# Exploring a nanobody interface with a DUF503 protein

The target is a DUF503 domain-containing protein from Syntrophomonadaceae. The site spans a helix, a neighbouring strand and the loop between them.

Target sequence: MYVVYGKITLFLPYCSSLKEKRKIVLSIVDRVRKRFNVSIAEVDDHELWQRCSLGFAAVTAKHAEIESIIEAVYSSMDRHINQLQILSFHYDITRPSDK

Starting nanobody: QVQLVETGGGLVQAGGSLRLSCAASGNSRVFHRMGWYRQAPGKQRELVAAINSYGSAGYADSVQGRFTISRDNAKNAVYLQMNSLTPEDTAVYFCNAFRVTRGGVPDDSNYWGQGTQVTVSS

Computed backbone of the complex, before any changes:
């Protein structure tokens, strides 16, 4: 069993309201959730129009799915390539003890 | 250690063209995203164009239809063809490369070049 988890920090230079930010964030979150059973949410910067911090986690039995999960999370933001800059995207994997 | 080296800047008359090039050294991995930003004196740095590893590109409204971004994944290089230049395009142009990083200690996801000056005279 593998647990994949990460944090993403975004800069949204053209957002001028929380409403505009929310539309982009929801587009990202909804697209990720449709492809994989991933927990993803805004975890910081809630009051900032031009910043977004996303946290995500997923459980998988298959190591091969980890790359697909990371690609799905990344590609959801890539549809907004002209509206955002990804300041950081870090992930890691933990493997709880097998029995 | 990744270093981005920009070339192709310079002085050009309005209506002219330039091609910017940027290549990464010290890294064999393909970047998830490469792009060009610019900063004019007294203004904030702004996105010009970005392109992902599959060739899908996005542009700022002010350059749409005039500029074309492309990349060569084998060379870890990104290019910006700039046509129909106007004095408003005068700025320092910065190359940017981004990749997803793995690890418990934060690592740089973004790499920046030193910038190349583009000056458009009328």
């Amino acid at each position: 069993m593998y647990v994949v988890y990460g944090k993403i920090t975004l800069f949204l230079p053209y957002c001028s309201s929380l409403k505009e930010k929310r539309k982009i964030v929801l587009s990202i979150v909804d697209r990720v959730r449709k492809r994989f059973n991933v927990s993803i949410a805004e975890v910081d910067d809630h009051e900032l129009w031009q910043r977004c911090s996303l946290g995500f986690a997923a459980v998988t039995a298959k190591h091969a799915e980890i790359e697909s999960i990371i690609e799905a999370v990344y590609s959801s933001m890539d549809r907004h390539i002209n509206q955002l800059q990804i300041l950081s995207f870090h992930y890691d994997i933990t493997r709880p003890s097998d029995k | 250690q990744v270093q981005l080296v920009e070339t192709g800047g310079g002085l050009v008359q309005a209506g002219g063209s330039l091609r910017l090039s940027c290549a990464a050294s010290g890294n064999s991995r393909v970047f998830h995203r490469m792009g060009w930003y610019r900063q004019a004196p007294g203004k904030q740095r702004e996105l010009v164009a970005a392109i992902n590893s599959y060739g899908s590109a996005g542009y700022a409204d002010s350059v749409q239809g005039r500029f074309t971004i492309s990349r060569d994944n084998a060379k870890n290089a990104v290019y910006l063809q700039m046509n129909s230049l106007t004095p408003e395009d005068t700025a320092v142009y910065f190359c940017n490369a981004f990749r997803v990083t793995r690890g418990g200690v934060p690592d740089d996801s973004n790499y920046w070049g030193q910038g190349t000056q583009v000056t458009v005279s009328s």

All structures and binding outcomes here come from scored computer models, not measurements. Numbering is sequential along each chain and follows no antibody scheme. Each round changes the template, meaning the best nanobody so far.

## Round 1

What happens with N52->R in CDR2, plus F98->L and R102->Y in CDR3?

Prediction: The nanobody binds more weakly. R52 forms salt bridges with target E71 and D78, but Y102 gives up the bridge to target D92. The smaller L98 keeps target I86 while losing Y74 and F89, which may outweigh the new charge pairing.

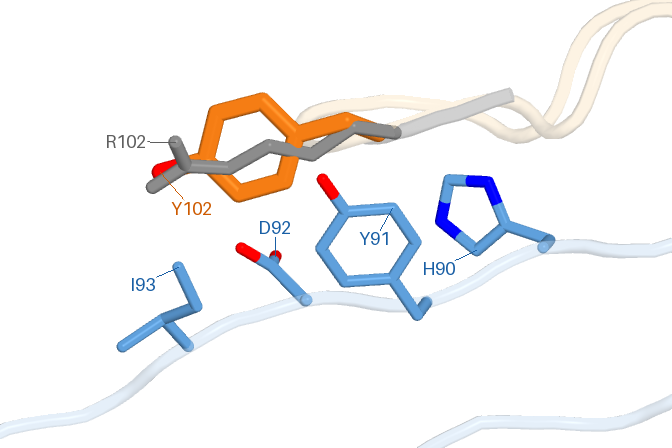
R102->Y, with the old side chain gray, the new one orange and target H90, Y91, D92 and I93 blue. In every panel, a dashed line is a polar contact in that particular model; the text goes by what most predictions agree on, which may be fewer bonds.

## Round 2

How does the template respond to A57->L in CDR2 and F98->R?

Prediction: The result is inferior by the score. Position 57 stays peripheral, while R98 loses target F89 and hydrogen-bonds to the I86 backbone. A charge may suit this hydrophobic patch poorly, although the nanobody also docks differently, obscuring the cause.

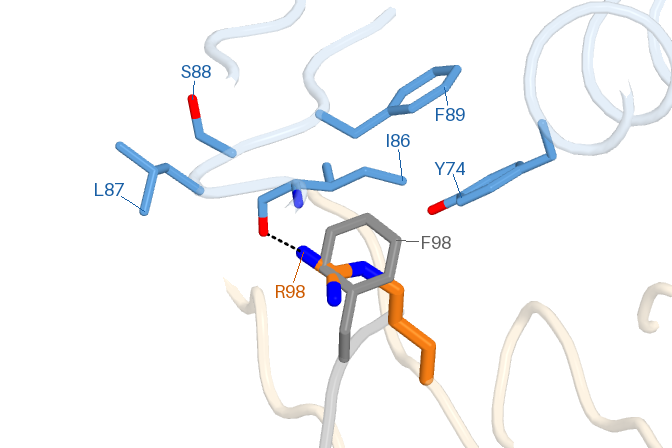
F98->R beside target Y74, I86 and F89.

## Round 3

Do Y54->F in CDR2 and R102->K make a difference?

Prediction: Binding is about the same, and the template stays. Either ring at 54 only grazes target E71. K102 still lies against target Y91 and I93 but lacks the D92 salt bridge, suggesting that this bridge adds little.

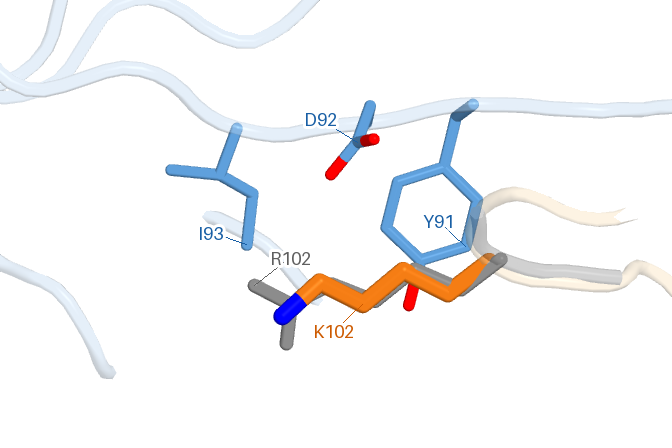
R102->K beside target Y91, D92 and I93.

## Round 4

What if R102->I and G103->K move the positive charge along CDR3?

Prediction: The design is roughly level with the template, which is retained. I102 preserves contact with target Y91 and I93 without a salt bridge. K103 keeps the backbone hydrogen bond to target Y91 and now touches D92, with no evident net benefit.

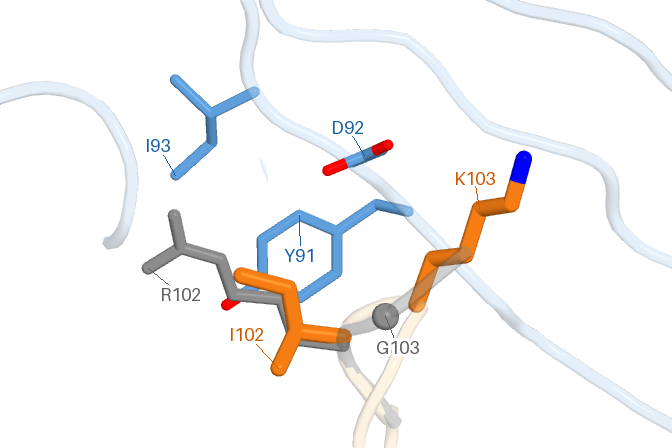
R102->I and G103->K near target Y91, D92 and I93.

## Round 5

What follows from V100->I and G103->I?

Prediction: The pair binds more tightly and enters the template. With one more carbon, I100 reaches target I70 as well as Y74, F89 and Y91. I103 keeps its backbone bond and lays a side chain across target H90, Y91 and D92. Both plausibly bury more surface, so neither earns sole credit.

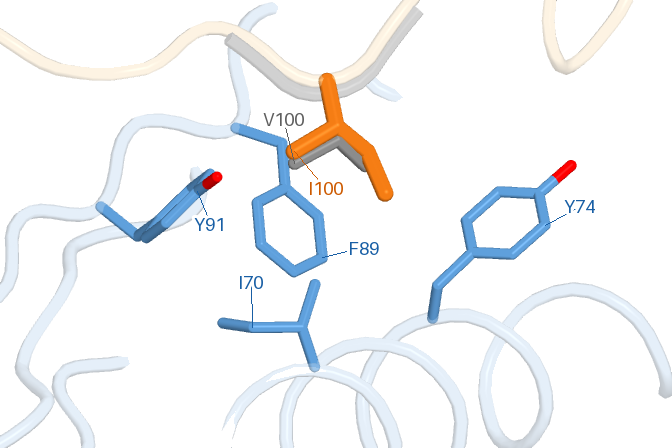
V100->I among target I70, Y74, F89 and Y91.

## Round 6

Where do Y59->F in CDR2, T101->R and I103->F lead?

Prediction: There is no appreciable change, so the template stands. Position 59 remains marginal, and R101 maintains backbone pairing with target F89 and Y91. F103 extends to target Y5 and G6, while binder R102 loses target I93. The wider reach brings no overall advantage.

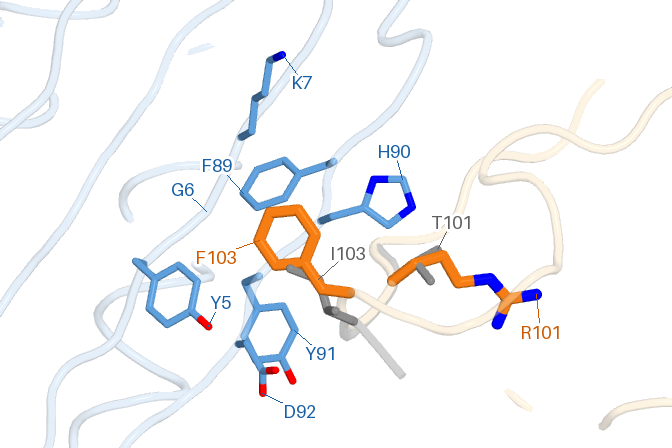
I103->F and T101->R near target Y5, G6, F89, H90 and Y91.

## Round 7

How does the design fare with H32->Y and R33->I in CDR1?

Prediction: It is far inferior by the score. Y32 adds contacts with target D78 and I86, but I33 cannot reproduce arginine's hydrogen bonds to the backbone of target I81 and L84. Those missing bonds or the larger ring at 32 could be responsible.

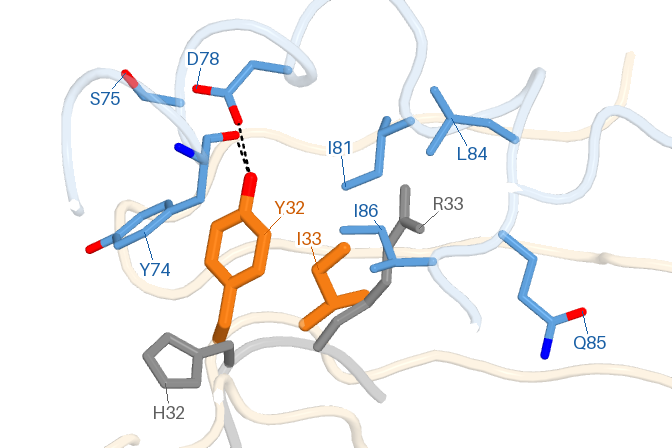
R33->I and H32->Y near target Y74, D78, I81, L84 and I86.

## Round 8

What comes of S56->I in CDR2 with F98->W and I100->Y?

Prediction: The loss is large. S56 was peripheral, whereas F98 and I100 both rested on target Y74 and F89. Enlarging both may overcrowd that patch, but the variant cannot be placed reliably, so its contacts are unknown.

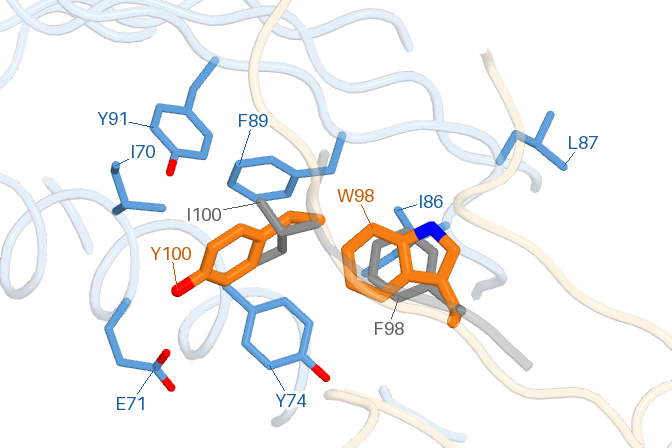
I100->Y and F98->W with target I70, Y74, I86, F89 and Y91.

## Round 9

What do S56->T and, in CDR3, S109->N do?

Prediction: They bring a gain, and both carry forward. Like serine, T56 only brushes target I81. N109 retains contact with target S88 and the hydrogen bond to the F89 backbone, adding packing against F89 and a bond to H90. Binder T101 also regains hydrogen bonds to the strand. The longer amide is the likelier contributor, though it is not tested alone.

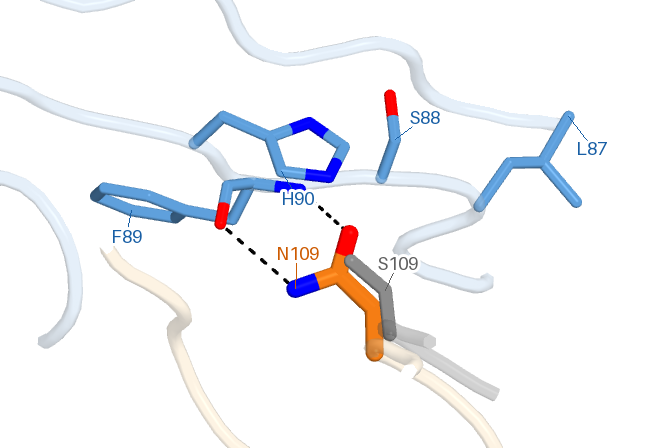
S109->N beside target L87, S88, F89 and H90.

## Round 10

Does swapping isomers, I100->L and I103->L, matter?

Prediction: The variant binds much more weakly. L100 loses target I70 and Y91, and L103 stops resting against target Y91, although its backbone bond survives. Since side-chain size is unchanged, the position of the branch probably governs the fit.

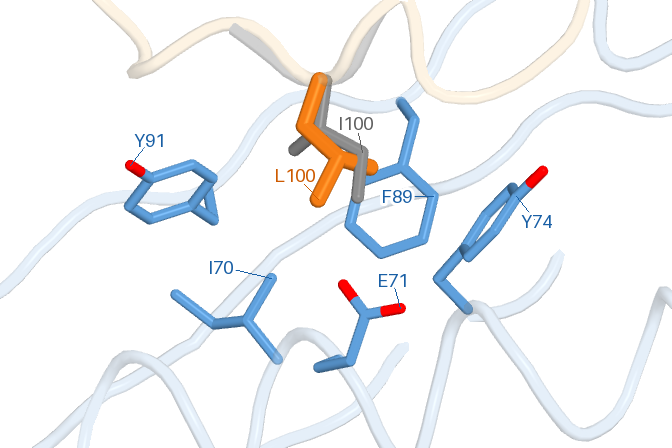
I100->L among target I70, Y74, F89 and Y91.

## Round 11

What is the effect of introducing acids through Y59->D and N109->E?

Prediction: The design is inferior by the score. D59 keeps a backbone hydrogen bond to target N82, and E109 still bonds to target F89 and H90. However, binder T101 loses its side-chain hydrogen bonds and F98 leaves target Y74, so the cost may be indirect.

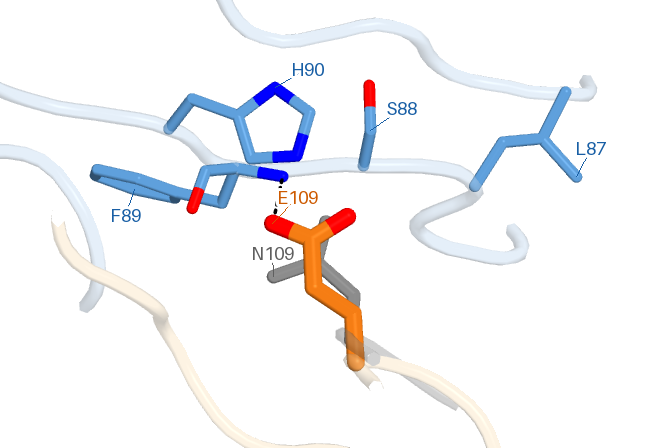
N109->E beside target L87, S88, F89 and H90.

## Round 12

How do N52->W, F98->Y and I100->V work together?

Prediction: They produce a large loss. W52 spreads over the target helix but gives up the hydrogen bond to D78. Y98 and V100 both lose target Y74, and V100 also loses target I70. The new helix contacts apparently cannot make up for a loosened hydrophobic centre.

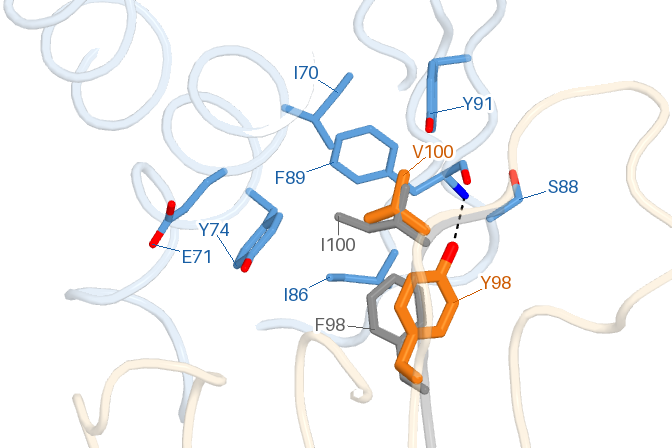
I100->V and F98->Y near target I70, Y74, I86, F89 and Y91.

## Round 13

What about R33->Q with G58->L in CDR2?

Prediction: Binding is much weaker. In the current template, R33 forms a salt bridge with target D78, bonds to the L84 backbone and touches I81 and I86. Q33 retains only target I81. L58 settles against target I81 and N82, but binder L47 loses N82. Either change could contribute.

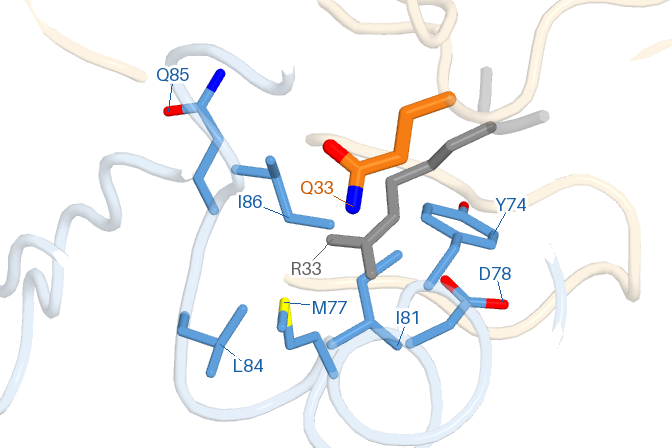
R33->Q near target D78, I81, L84 and I86.

## Round 14

How does CDR3 take T101->Y and I103->L?

Prediction: The result is a loss. Backbone pairing persists, but Y101 lacks threonine's side-chain hydrogen bonds to target F89 and H90, and L103 no longer covers target H90 and Y91. Side chains thus seem to matter even where the backbone sets the alignment.

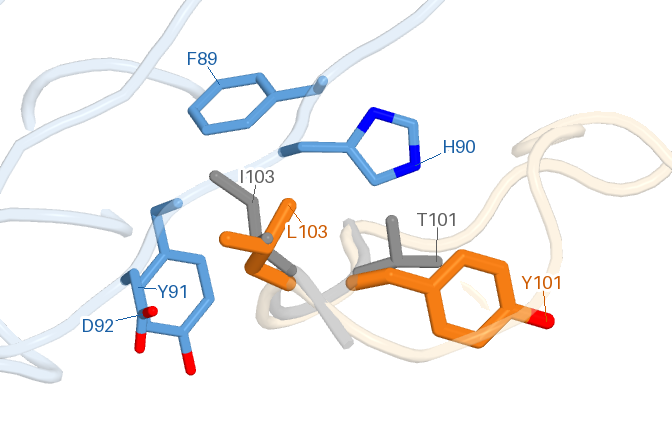
T101->Y and I103->L along target F89, H90, Y91 and D92.

## Round 15

What results from I100->P, T101->R and N109->E?

Prediction: The combination is far inferior by the score. R101 loses threonine's side-chain hydrogen bonds, and E109 no longer packs against target F89. P100 touches the same target residues as isoleucine, so contacts alone explain little there; proline might strain the backbone beside the paired segment.

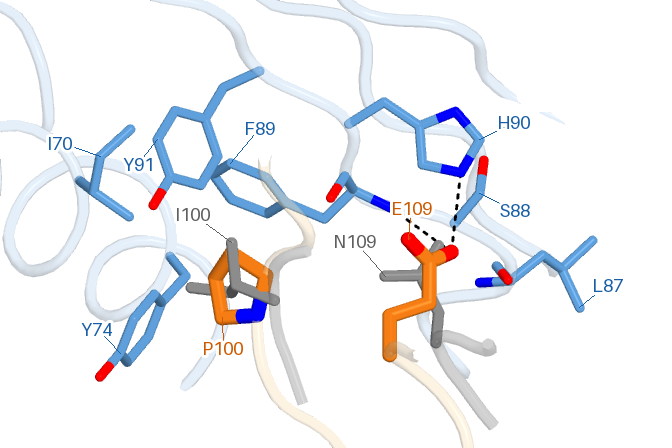
I100->P and N109->E near target I70, Y74, S88, F89, H90 and Y91.

## Round 16

Where do R33->V and the CDR2 changes I51->V and N52->S take the design?

Prediction: It is superior by the score and becomes the template. V33 gives up arginine's polar bonds and sits against target Y74 and I81. S52 keeps the hydrogen bond to target D78, and V51 stays peripheral. Binder Y54 now bonds to target E71 and leans on Y74 and D78. Together, the smaller side chains may let CDR2 fit closer to the helix.

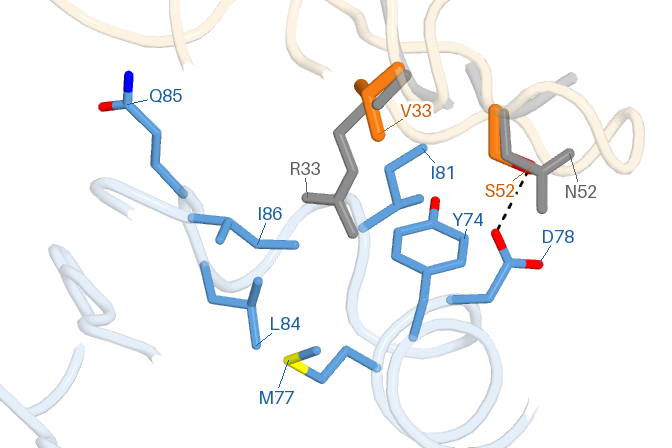
R33->V and N52->S near target Y74, D78 and I81.

## Round 17

What happens with H32->Y and Y54->G?

Prediction: The variant binds more weakly, so the template is kept. Y32 still touches target Y74 but lacks histidine's hydrogen bond to E71. G54 loses tyrosine's hold on target E71, Y74, S75 and D78, and binder S52 and T56 lose their bonds to D78. A reduced grip on the helix is the likely cause.

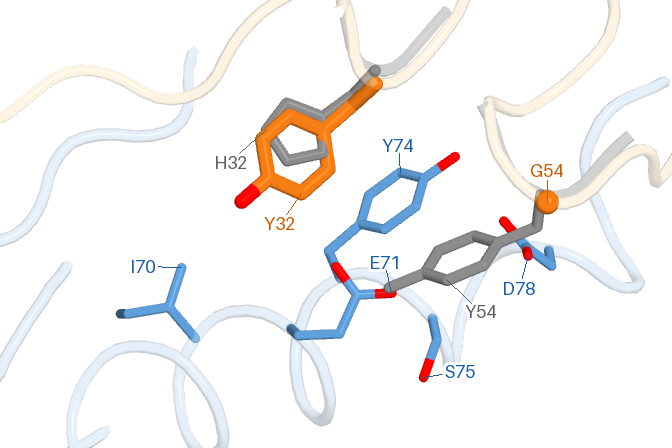
H32->Y and Y54->G near target E71, Y74, S75 and D78.

## What this target wants from a binder

The best design comes from round 16 and carries R33->V, I51->V, N52->S, S56->T, V100->I, G103->I and S109->N. It is predicted to bind much more tightly than the start, with a confidently modelled interface.

Final nanobody: QVQLVETGGGLVQAGGSLRLSCAASGNSRVFHVMGWYRQAPGKQRELVAAVSSYGTAGYADSVQGRFTISRDNAKNAVYLQMNSLTPEDTAVYFCNAFRITRIGVPDDNNYWGQGTQVTVSS

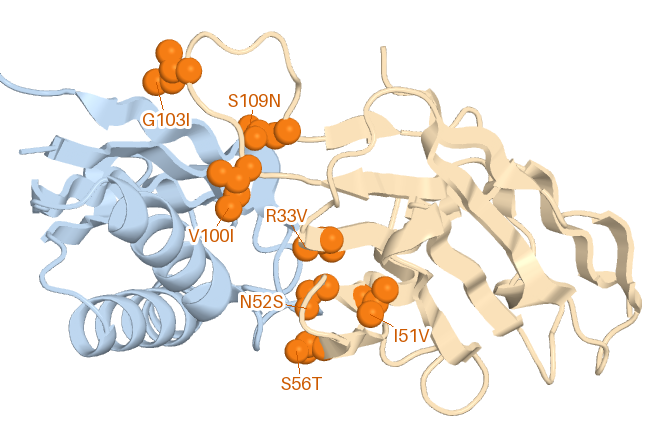
The final complex, with the target pale blue, the binder pale orange and side chains that differ from the start as orange spheres.

The predictions favor a CDR3 whose backbone at 101 and 103 pairs with the target strand, while F98 and I100 fill the hydrophobic patch between strand and helix. Isoleucine suits 103, and the neutral polar T101, N109 and N110 supply further hydrogen bonds to the strand. Position 102 appears more permissive, accepting lysine or isoleucine.

Along the helix, the favored combination is compact V33 and S52, with H32 and Y54 bonding to target E71, and S52 and T56 to target D78. Binder Y37, L47 and A50 cover target Q85, N82 and I81, respectively.

The predictions discourage replacing F98, putting leucine, tyrosine or proline at 100, tyrosine at 32 or glutamate at 109, and removing the ring at 54. Replacing R33 comes with a gain only as valine alongside V51 and S52. Because every round combines changes, these preferences for individual positions remain inferences.